# Shaping a minibinder for archaemetzincin

Our target was archaemetzincin from Haloarcula marismortui: MHVDIVPVGEVSAQVKREASDGLRSVYDCEVSMHEPQSIPAGAYDGDRDQYRAEEFIDLARRVGSGGKNIAITPKDLFYRRRNYVFGLAYLGGSGSVISTYRLQTSSDGGFSNRSAGEIFSQRVRKEVVHEVGHTLGLEHCDNKRCVMNFSPTVRQVDVKEVSLCGSCQRNVL

Our starting point was this 63-residue minibinder: RLMAGLSKEEKKEMRQEAVALRDAFGLDDVPIHPADGLNPEAEDEDFDEDFEELMAAIAAKLQ

Predicted structure:
């Protein structure tokens, strides 16, 4: 399996490194890092001050080589009736996106001994692994510790592991 | 209304059947969204929209 990572907007070296390392570690896949792309002109919604997630998926699929493609952006995303998303993917498809906008830590976390930077890095890794998991056909998992658990808040992201549970591993690995 | 009255397992089967149908026609660019588990009505609406788009894409390909 080959995964094309498509940075959209200003994406830090830390985020790129965590995304590629996470995918290689969990899926034992090859990863290509693409040159940064400009924000899609039609993606912005001025009333929301947010960006349409599907426009980033479409861009990643155009730039990538046709296997599995994931956009990474610092912009805040929404999709359909959801006021925000950390990411979006087509189940069993070739396209996905994650946003780091809401993954940034302002909670030093009276909740964790880990540093803010380490927490952020783990959130990025988990979200990238999660969305690529959907492109492999994985649905959300009921195991709260599995990376495929549905996690609409960073607290729920922080409690799960970056890895697939045994059941999800058998479905894709 | 495609999901009306279906169990969680039956809804998952319908999504997987839609994925298989999409793949049979090579329509990788048609969205099929996973269920989020938090808002069943929104999940059902997402599937209705996904399925409508899939049927339109299949019809276009058969012409």
């Amino acid at each position: 399996m080959h995964v094309d990572i498509v940075p959209v907007g200003e994406v830090s070296a830390q985020v790129k490194r965590e995304a590629s390392d996470g995918l290689r570690s969990v899926y034992d896949c090859e990863v290509s890092m693409h040159e940064p792309q400009s924000i899609p002109a039609g993606a912005y919604d001025g009333d929301r001050d947010q960006y349409r997630a599907e426009e980033f998926i479409d861009l990643a699929r155009r730039v990538g080589s046709g296997g599995k493609n994931i956009a990474i952006t610092p912009k805040d995303l929404f999709y359909r009736r959801r006021n925000y998303v950390f990411g979006l993917a087509y189940l069993g498809g070739s396209g996905s996106v994650i946003s780091t906008y809401r993954l940034q830590t302002s909670s030093d976390g009276g909740f964790s001994n880990r540093s803010a930077g380490e927490i952020f890095s783990q959130r990025v890794r988990k979200e990238v692994v999660h969305e690529v998991g959907h492109t492999l056909g994985l649905e959300h998992c009921d195991n709260k510790r599995c990376v495929m658990n549905f996690s609409p808040t960073v607290r729920q992201v922080d409690v799960k592991e970056v890895s697939l549970c045994g059941s999800c591993q058998r479905n894709v690995l | 209304r495609l999901m009306a009255g279906l169990s969680k397992e039956e809804k998952k089967e319908m999504r997987q059947e839609a994925v298989a149908l999409r793949d049979a026609f090579g329509l990788d660019d048609v969205p099929i969204h996973p269920a989020d588990g938090l808002n069943p009505e929104a999940e059902d609406e997402d599937f209705d929209e996904d399925f409508e788009e899939l049927m339109a894409a299949i019809a276009a390909k058969l012409q």

Let's look at the site. Archaemetzincins belong to the zinc metalloproteases, whose signature motif here includes His130, Glu131, His134 and His140. Nearby lay a target strand, Phe86 to Tyr90, and a positively charged loop bearing Arg80, Arg81 and Arg82. The binder set its first helix against target Leu91 and Glu139, its short strand near the histidines, and its acidic second helix against the arginines.

All structures and binding outcomes here were computed rather than measured, so take them as predictions.

## Round 1: D36Q/I58V

With D36Q/I58V, the binder was predicted to hold the target more loosely. Binder Asp36 had paired with target Arg82 and touched Phe150, while binder Ile58 had no steady partner. Losing the charge may have mattered, but the variant could not be placed reliably, and we kept the starting sequence as our working design.

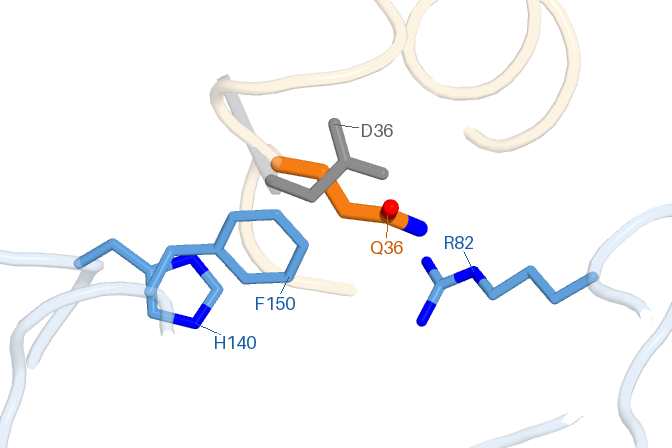
D36Q near target Arg82, His140 and Phe150, with the old side chain gray, the new one orange and target residues blue. Dashes in these pictures mark polar contacts in a single prediction; the text counts only contacts that most of the models share.

## Round 2: D36N/D50N

Against the working design, D36N/D50N ranked lower for predicted binding. These aspartates had formed salt bridges to target Arg82 and Arg80, respectively. Neutral amides plausibly suited that loop less, though the new pose was uncertain. We kept neither.

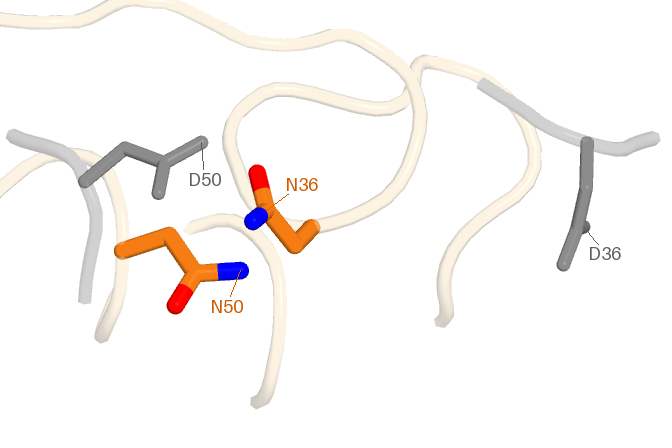
D36N/D50N, with the old binder laid onto the new pose and no target residue close enough to draw.

## Round 3: R22S/E49Y

The R22S/E49Y mutations sharply reduced predicted affinity and were dropped. Binder Arg22 had hydrogen-bonded to the target backbone at Leu91 and Gly92, and binder Glu49 had paired with target Arg80 and Arg81. Serine lacks the reach and tyrosine the charge, so either could have hurt; no dependable pose emerged.

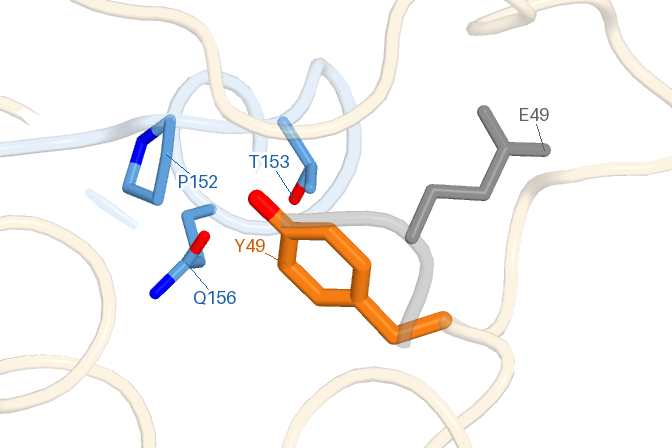
E49Y near target Pro152, Thr153 and Gln156, with the old binder laid onto the new pose.

## Round 4: D29E/D36V

Following D29E/D36V, modelled binding was about as strong as before. Binder residue 29, formerly just grazing target Arg61, reached it for a salt bridge. Binder Val36 kept contact with target Phe150 but lost the bridge to Arg82. Perhaps gain and loss cancelled; the working design stayed.

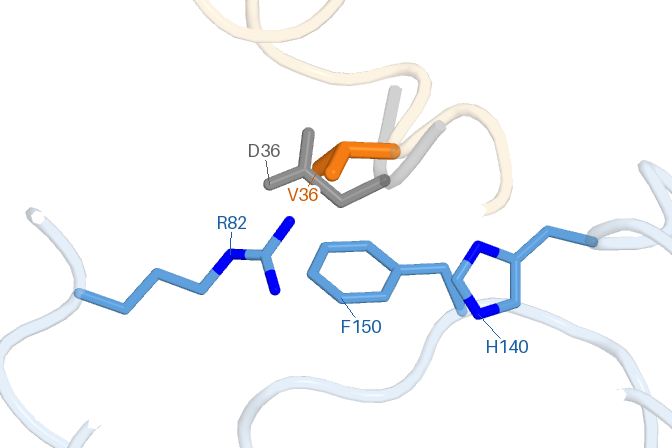
D36V beside target Arg82, His140 and Phe150.

## Round 5: P34L

As for P34L, it was predicted to bind more tightly. Proline had rested on target His134 and His140. Leucine lay against target Leu91, His134 and Glu139 and made a backbone hydrogen bond with Ala89. Proline has no backbone NH, so replacing it probably helped the strands pair.

The pose also shifted, separating binder Asp28 from target Arg61 and settling binder Asp36 among the motif histidines. We carried P34L forward.

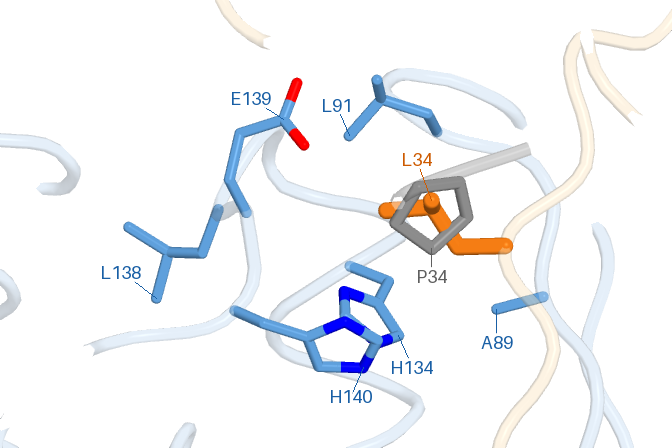
P34L among target Ala89, Leu91, His134, Glu139 and His140.

## Round 6: D36N

Compared with the new working design, D36N ranked far lower for predicted binding and was discarded. Binder Asp36 had hydrogen-bonded to target His130, His134 and His140, its backbone pairing with Phe86 and Gly87. The carboxylate apparently mattered in this design, despite the like charge of target Glu131 nearby. The variant had no trustworthy pose.

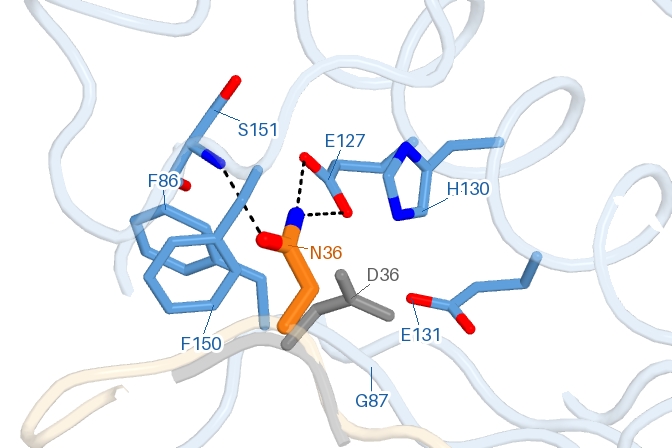
D36N with target Phe86, Gly87, His130 and Glu131.

## Round 7: K12I/D36N

The K12I/D36N pair greatly reduced computed affinity. Binder Ile12 still touched target Glu139 but lost lysine's hydrogen bond to the His140 backbone. Binder Asn36 kept the strand pairing, trading its histidine hydrogen bonds for bonds to target Glu127 and Ser151. Given round 6, D36N could have explained the drop alone. We kept neither.

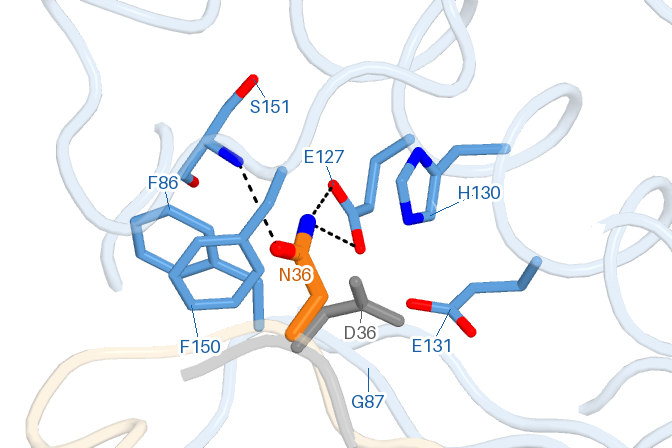
D36N with target Phe86, Gly87, Glu127, His130 and Ser151.

## Round 8: G37M

After G37M, predicted binding was much weaker, so glycine stayed. It had only brushed target residues including Tyr84, Phe86 and Phe150. Methionine may have crowded that space or restricted the loop's shape, but its placement was too uncertain to tell.

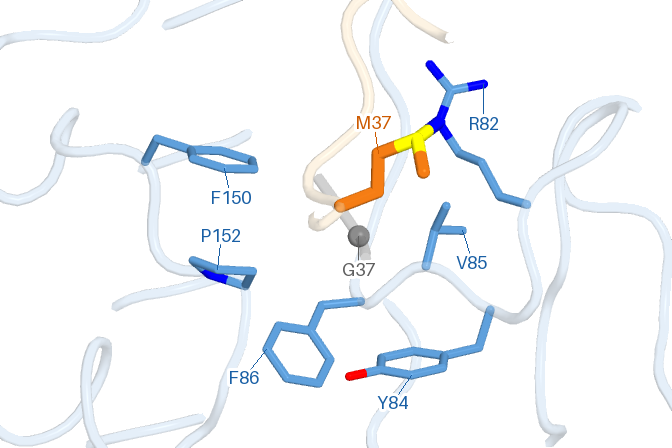
G37M amid target Arg82, Tyr84, Val85, Phe86, Phe150 and Pro152.

## Round 9: K12R/A42D

With K12R/A42D, the binder was expected to bind much like the working design, which we retained. Binder Asp42 kept alanine's contact with target Arg82 and added a salt bridge to Arg81. Binder Arg12 stayed on target Glu139 but lost the bond to His140. The added bridge thus came with no net gain.

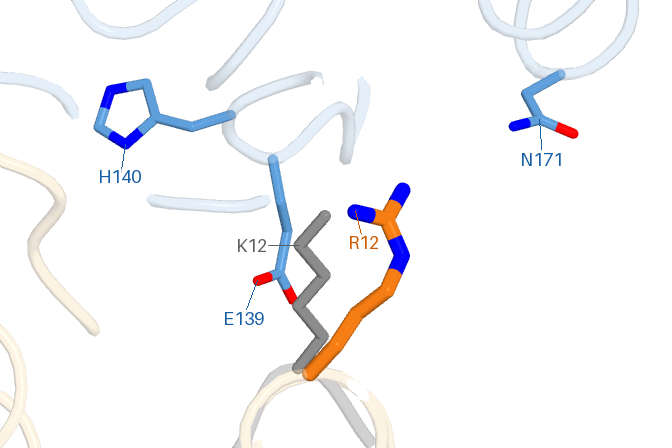
K12R near target Glu139, His140 and Asn171.

## Round 10: P31L

Benchmarked against the working design, P31L ranked far lower for modelled binding and was dropped. Binder Pro31 had leaned on target Tyr90, and leucine yielded no reliable pose. The proline ring may have both fitted that aromatic face and stiffened the approach to the binder's strand.

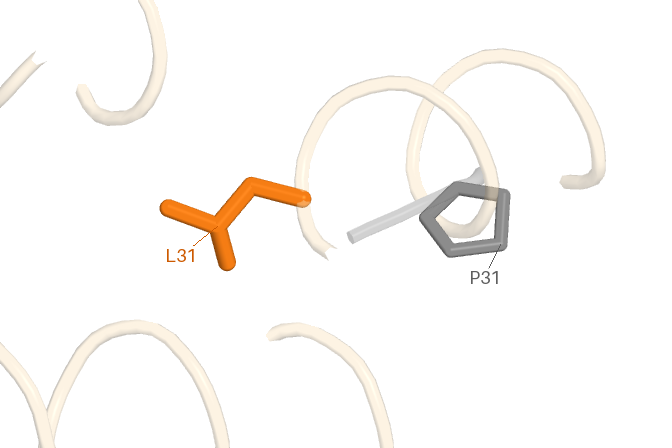
P31L, with the old binder laid onto the new pose and no target residue within drawing distance.

## Round 11: K12I/N39D

The K12I/N39D mutations lowered predicted affinity and were set aside. Binder Ile12 again lost the bond to target His140, while binder Asp39, like the asparagine, only skimmed target Arg82. Binder Gln16 and Arg22 also lost hydrogen bonds, suggesting a less secure first helix.

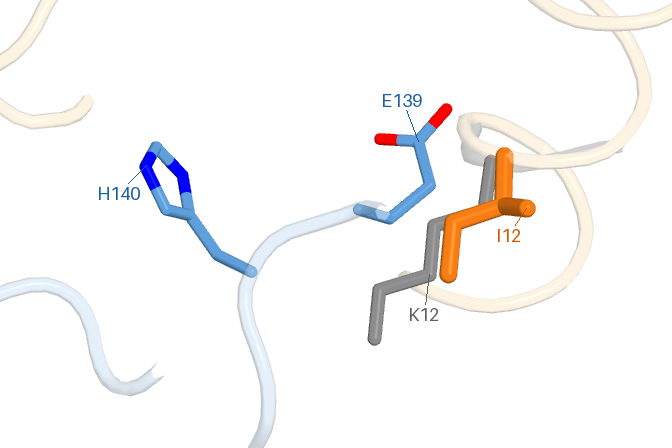
K12I beside target Glu139 and His140.

## Round 12: A35Q

Following A35Q, the binder was predicted to bind more weakly, so alanine stayed. It had touched target Tyr79 and Arg82; glutamine kept only Arg82. Binder Leu38 also lost its backbone bond with target Tyr84, hinting that the longer side chain disturbed the adjoining loop.

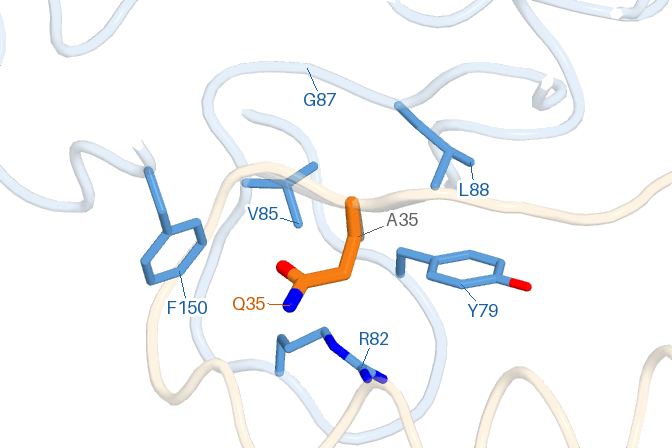
A35Q among target Tyr79, Arg82, Val85, Leu88 and Phe150.

## Round 13: L38W/E45D

For L38W/E45D, computed binding was about unchanged, and we kept neither. Binder Trp38 extended leucine's contact with target Tyr84 to Asn83 and Pro152. Binder Asp45 retained the salt bridge to target Arg81 but lost glutamate's packing there. Losses elsewhere, including binder Pro40 leaving target Phe150, may have offset the gains.

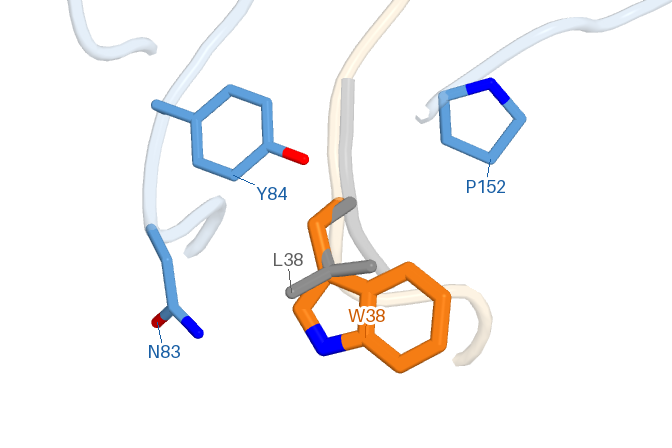
L38W beside target Asn83, Tyr84 and Pro152.

## Round 14: H33F/L38S

Set against the working design, H33F/L38S ranked far higher for predicted binding. Binder His33 had touched target Tyr79, Leu88 and Tyr90. Phenylalanine gave up a hydrogen bond to Tyr79 but also reached target Glu54, Ile57 and Ala89, plausibly suiting this largely nonpolar pocket better.

Binder Ser38 kept leucine's backbone pairing and added hydrogen bonds to the target backbone at Asn83 and Tyr84. Either mutation could have driven the gain, and both went forward.

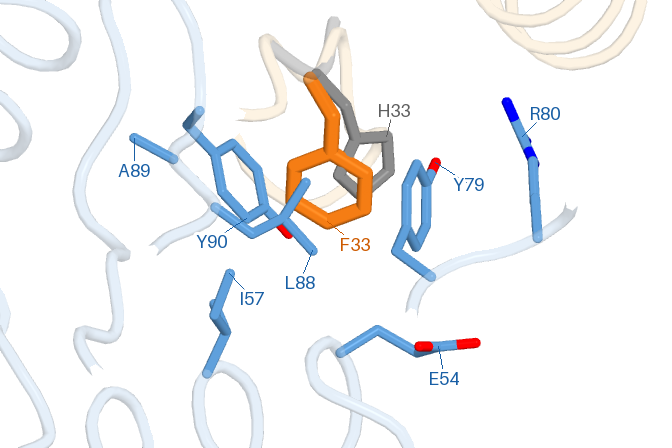
H33F among target Glu54, Ile57, Tyr79, Leu88, Ala89 and Tyr90.

## Round 15: D36N/A42L

The D36N/A42L pair slightly enhanced predicted affinity, and we kept both. Binder Asn36 again exchanged the histidine hydrogen bonds for bonds to target Glu127 and Ser151, and removed the like charge beside Glu131. Binder Leu42 touched target Arg81 as well as alanine's partner, Arg82, and binder Gly37 gained a backbone bond with target Ser151.

Recall how poorly D36N fared earlier. Binder Phe33, Ser38 or Leu42 may have changed the balance, but the contacts did not settle why.

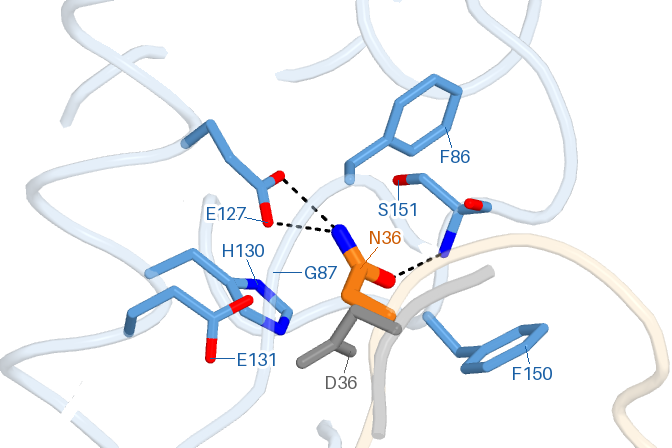
D36N among target Phe86, Gly87, Glu127, His130, Glu131 and Ser151.

## Round 16: Q16H/I32F

After Q16H/I32F, modelled binding was weaker, and both were dropped. Binder His16 preserved the hydrogen bonds to target Gly137 and Glu139 and added packing; binder Phe32 merely kept the backbone bond with target Leu91. The cost may have arisen nearby, where binder Arg22 lost its bond to target Leu91 and binder Pro31 left target Tyr90.

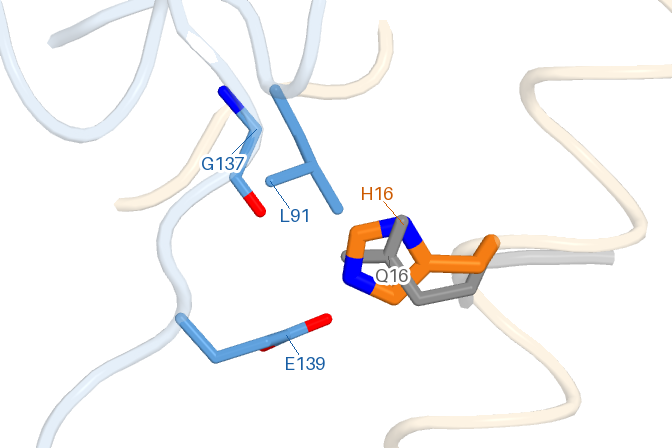
Q16H near target Leu91, Gly137 and Glu139.

## What this target wants

The best design combined H33F/P34L/D36N/L38S/A42L and ranked far above the start for predicted binding: RLMAGLSKEEKKEMRQEAVALRDAFGLDDVPIFLANGSNPELEDEDFDEDFEELMAAIAAKLQ

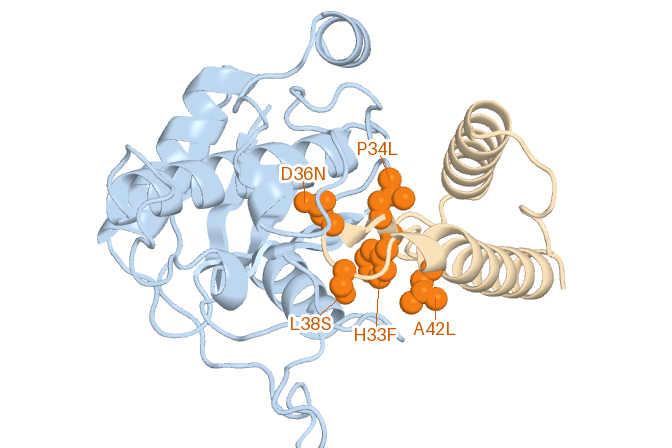
The final complex, with the target pale blue, the binder pale orange and side chains that differ from the start as orange spheres.

So what should you take home? The predictions favored a binder whose residues 32 to 38 hydrogen-bonded along the target's backbone. Leucine at 34, against target Leu91 and His134, was the one isolated gain. Phenylalanine in the pocket at 33, together with a small, polar serine at 38, gave the largest step.

Around that core, the favored binder kept hydrogen-bond donors at 12, 16 and 22, Arg15 against target Glu139, and acids at 45, 46, 49 and 50 facing the target's arginine loop, though none was shown individually to be essential.

The predictions argued against replacing binder Pro31 with leucine or putting long side chains at 35 and 37. Position 36 depended on context: aspartate was strongly preferred with Leu34 alone, while asparagine was favored only alongside Phe33, Ser38 and Leu42, and then only slightly.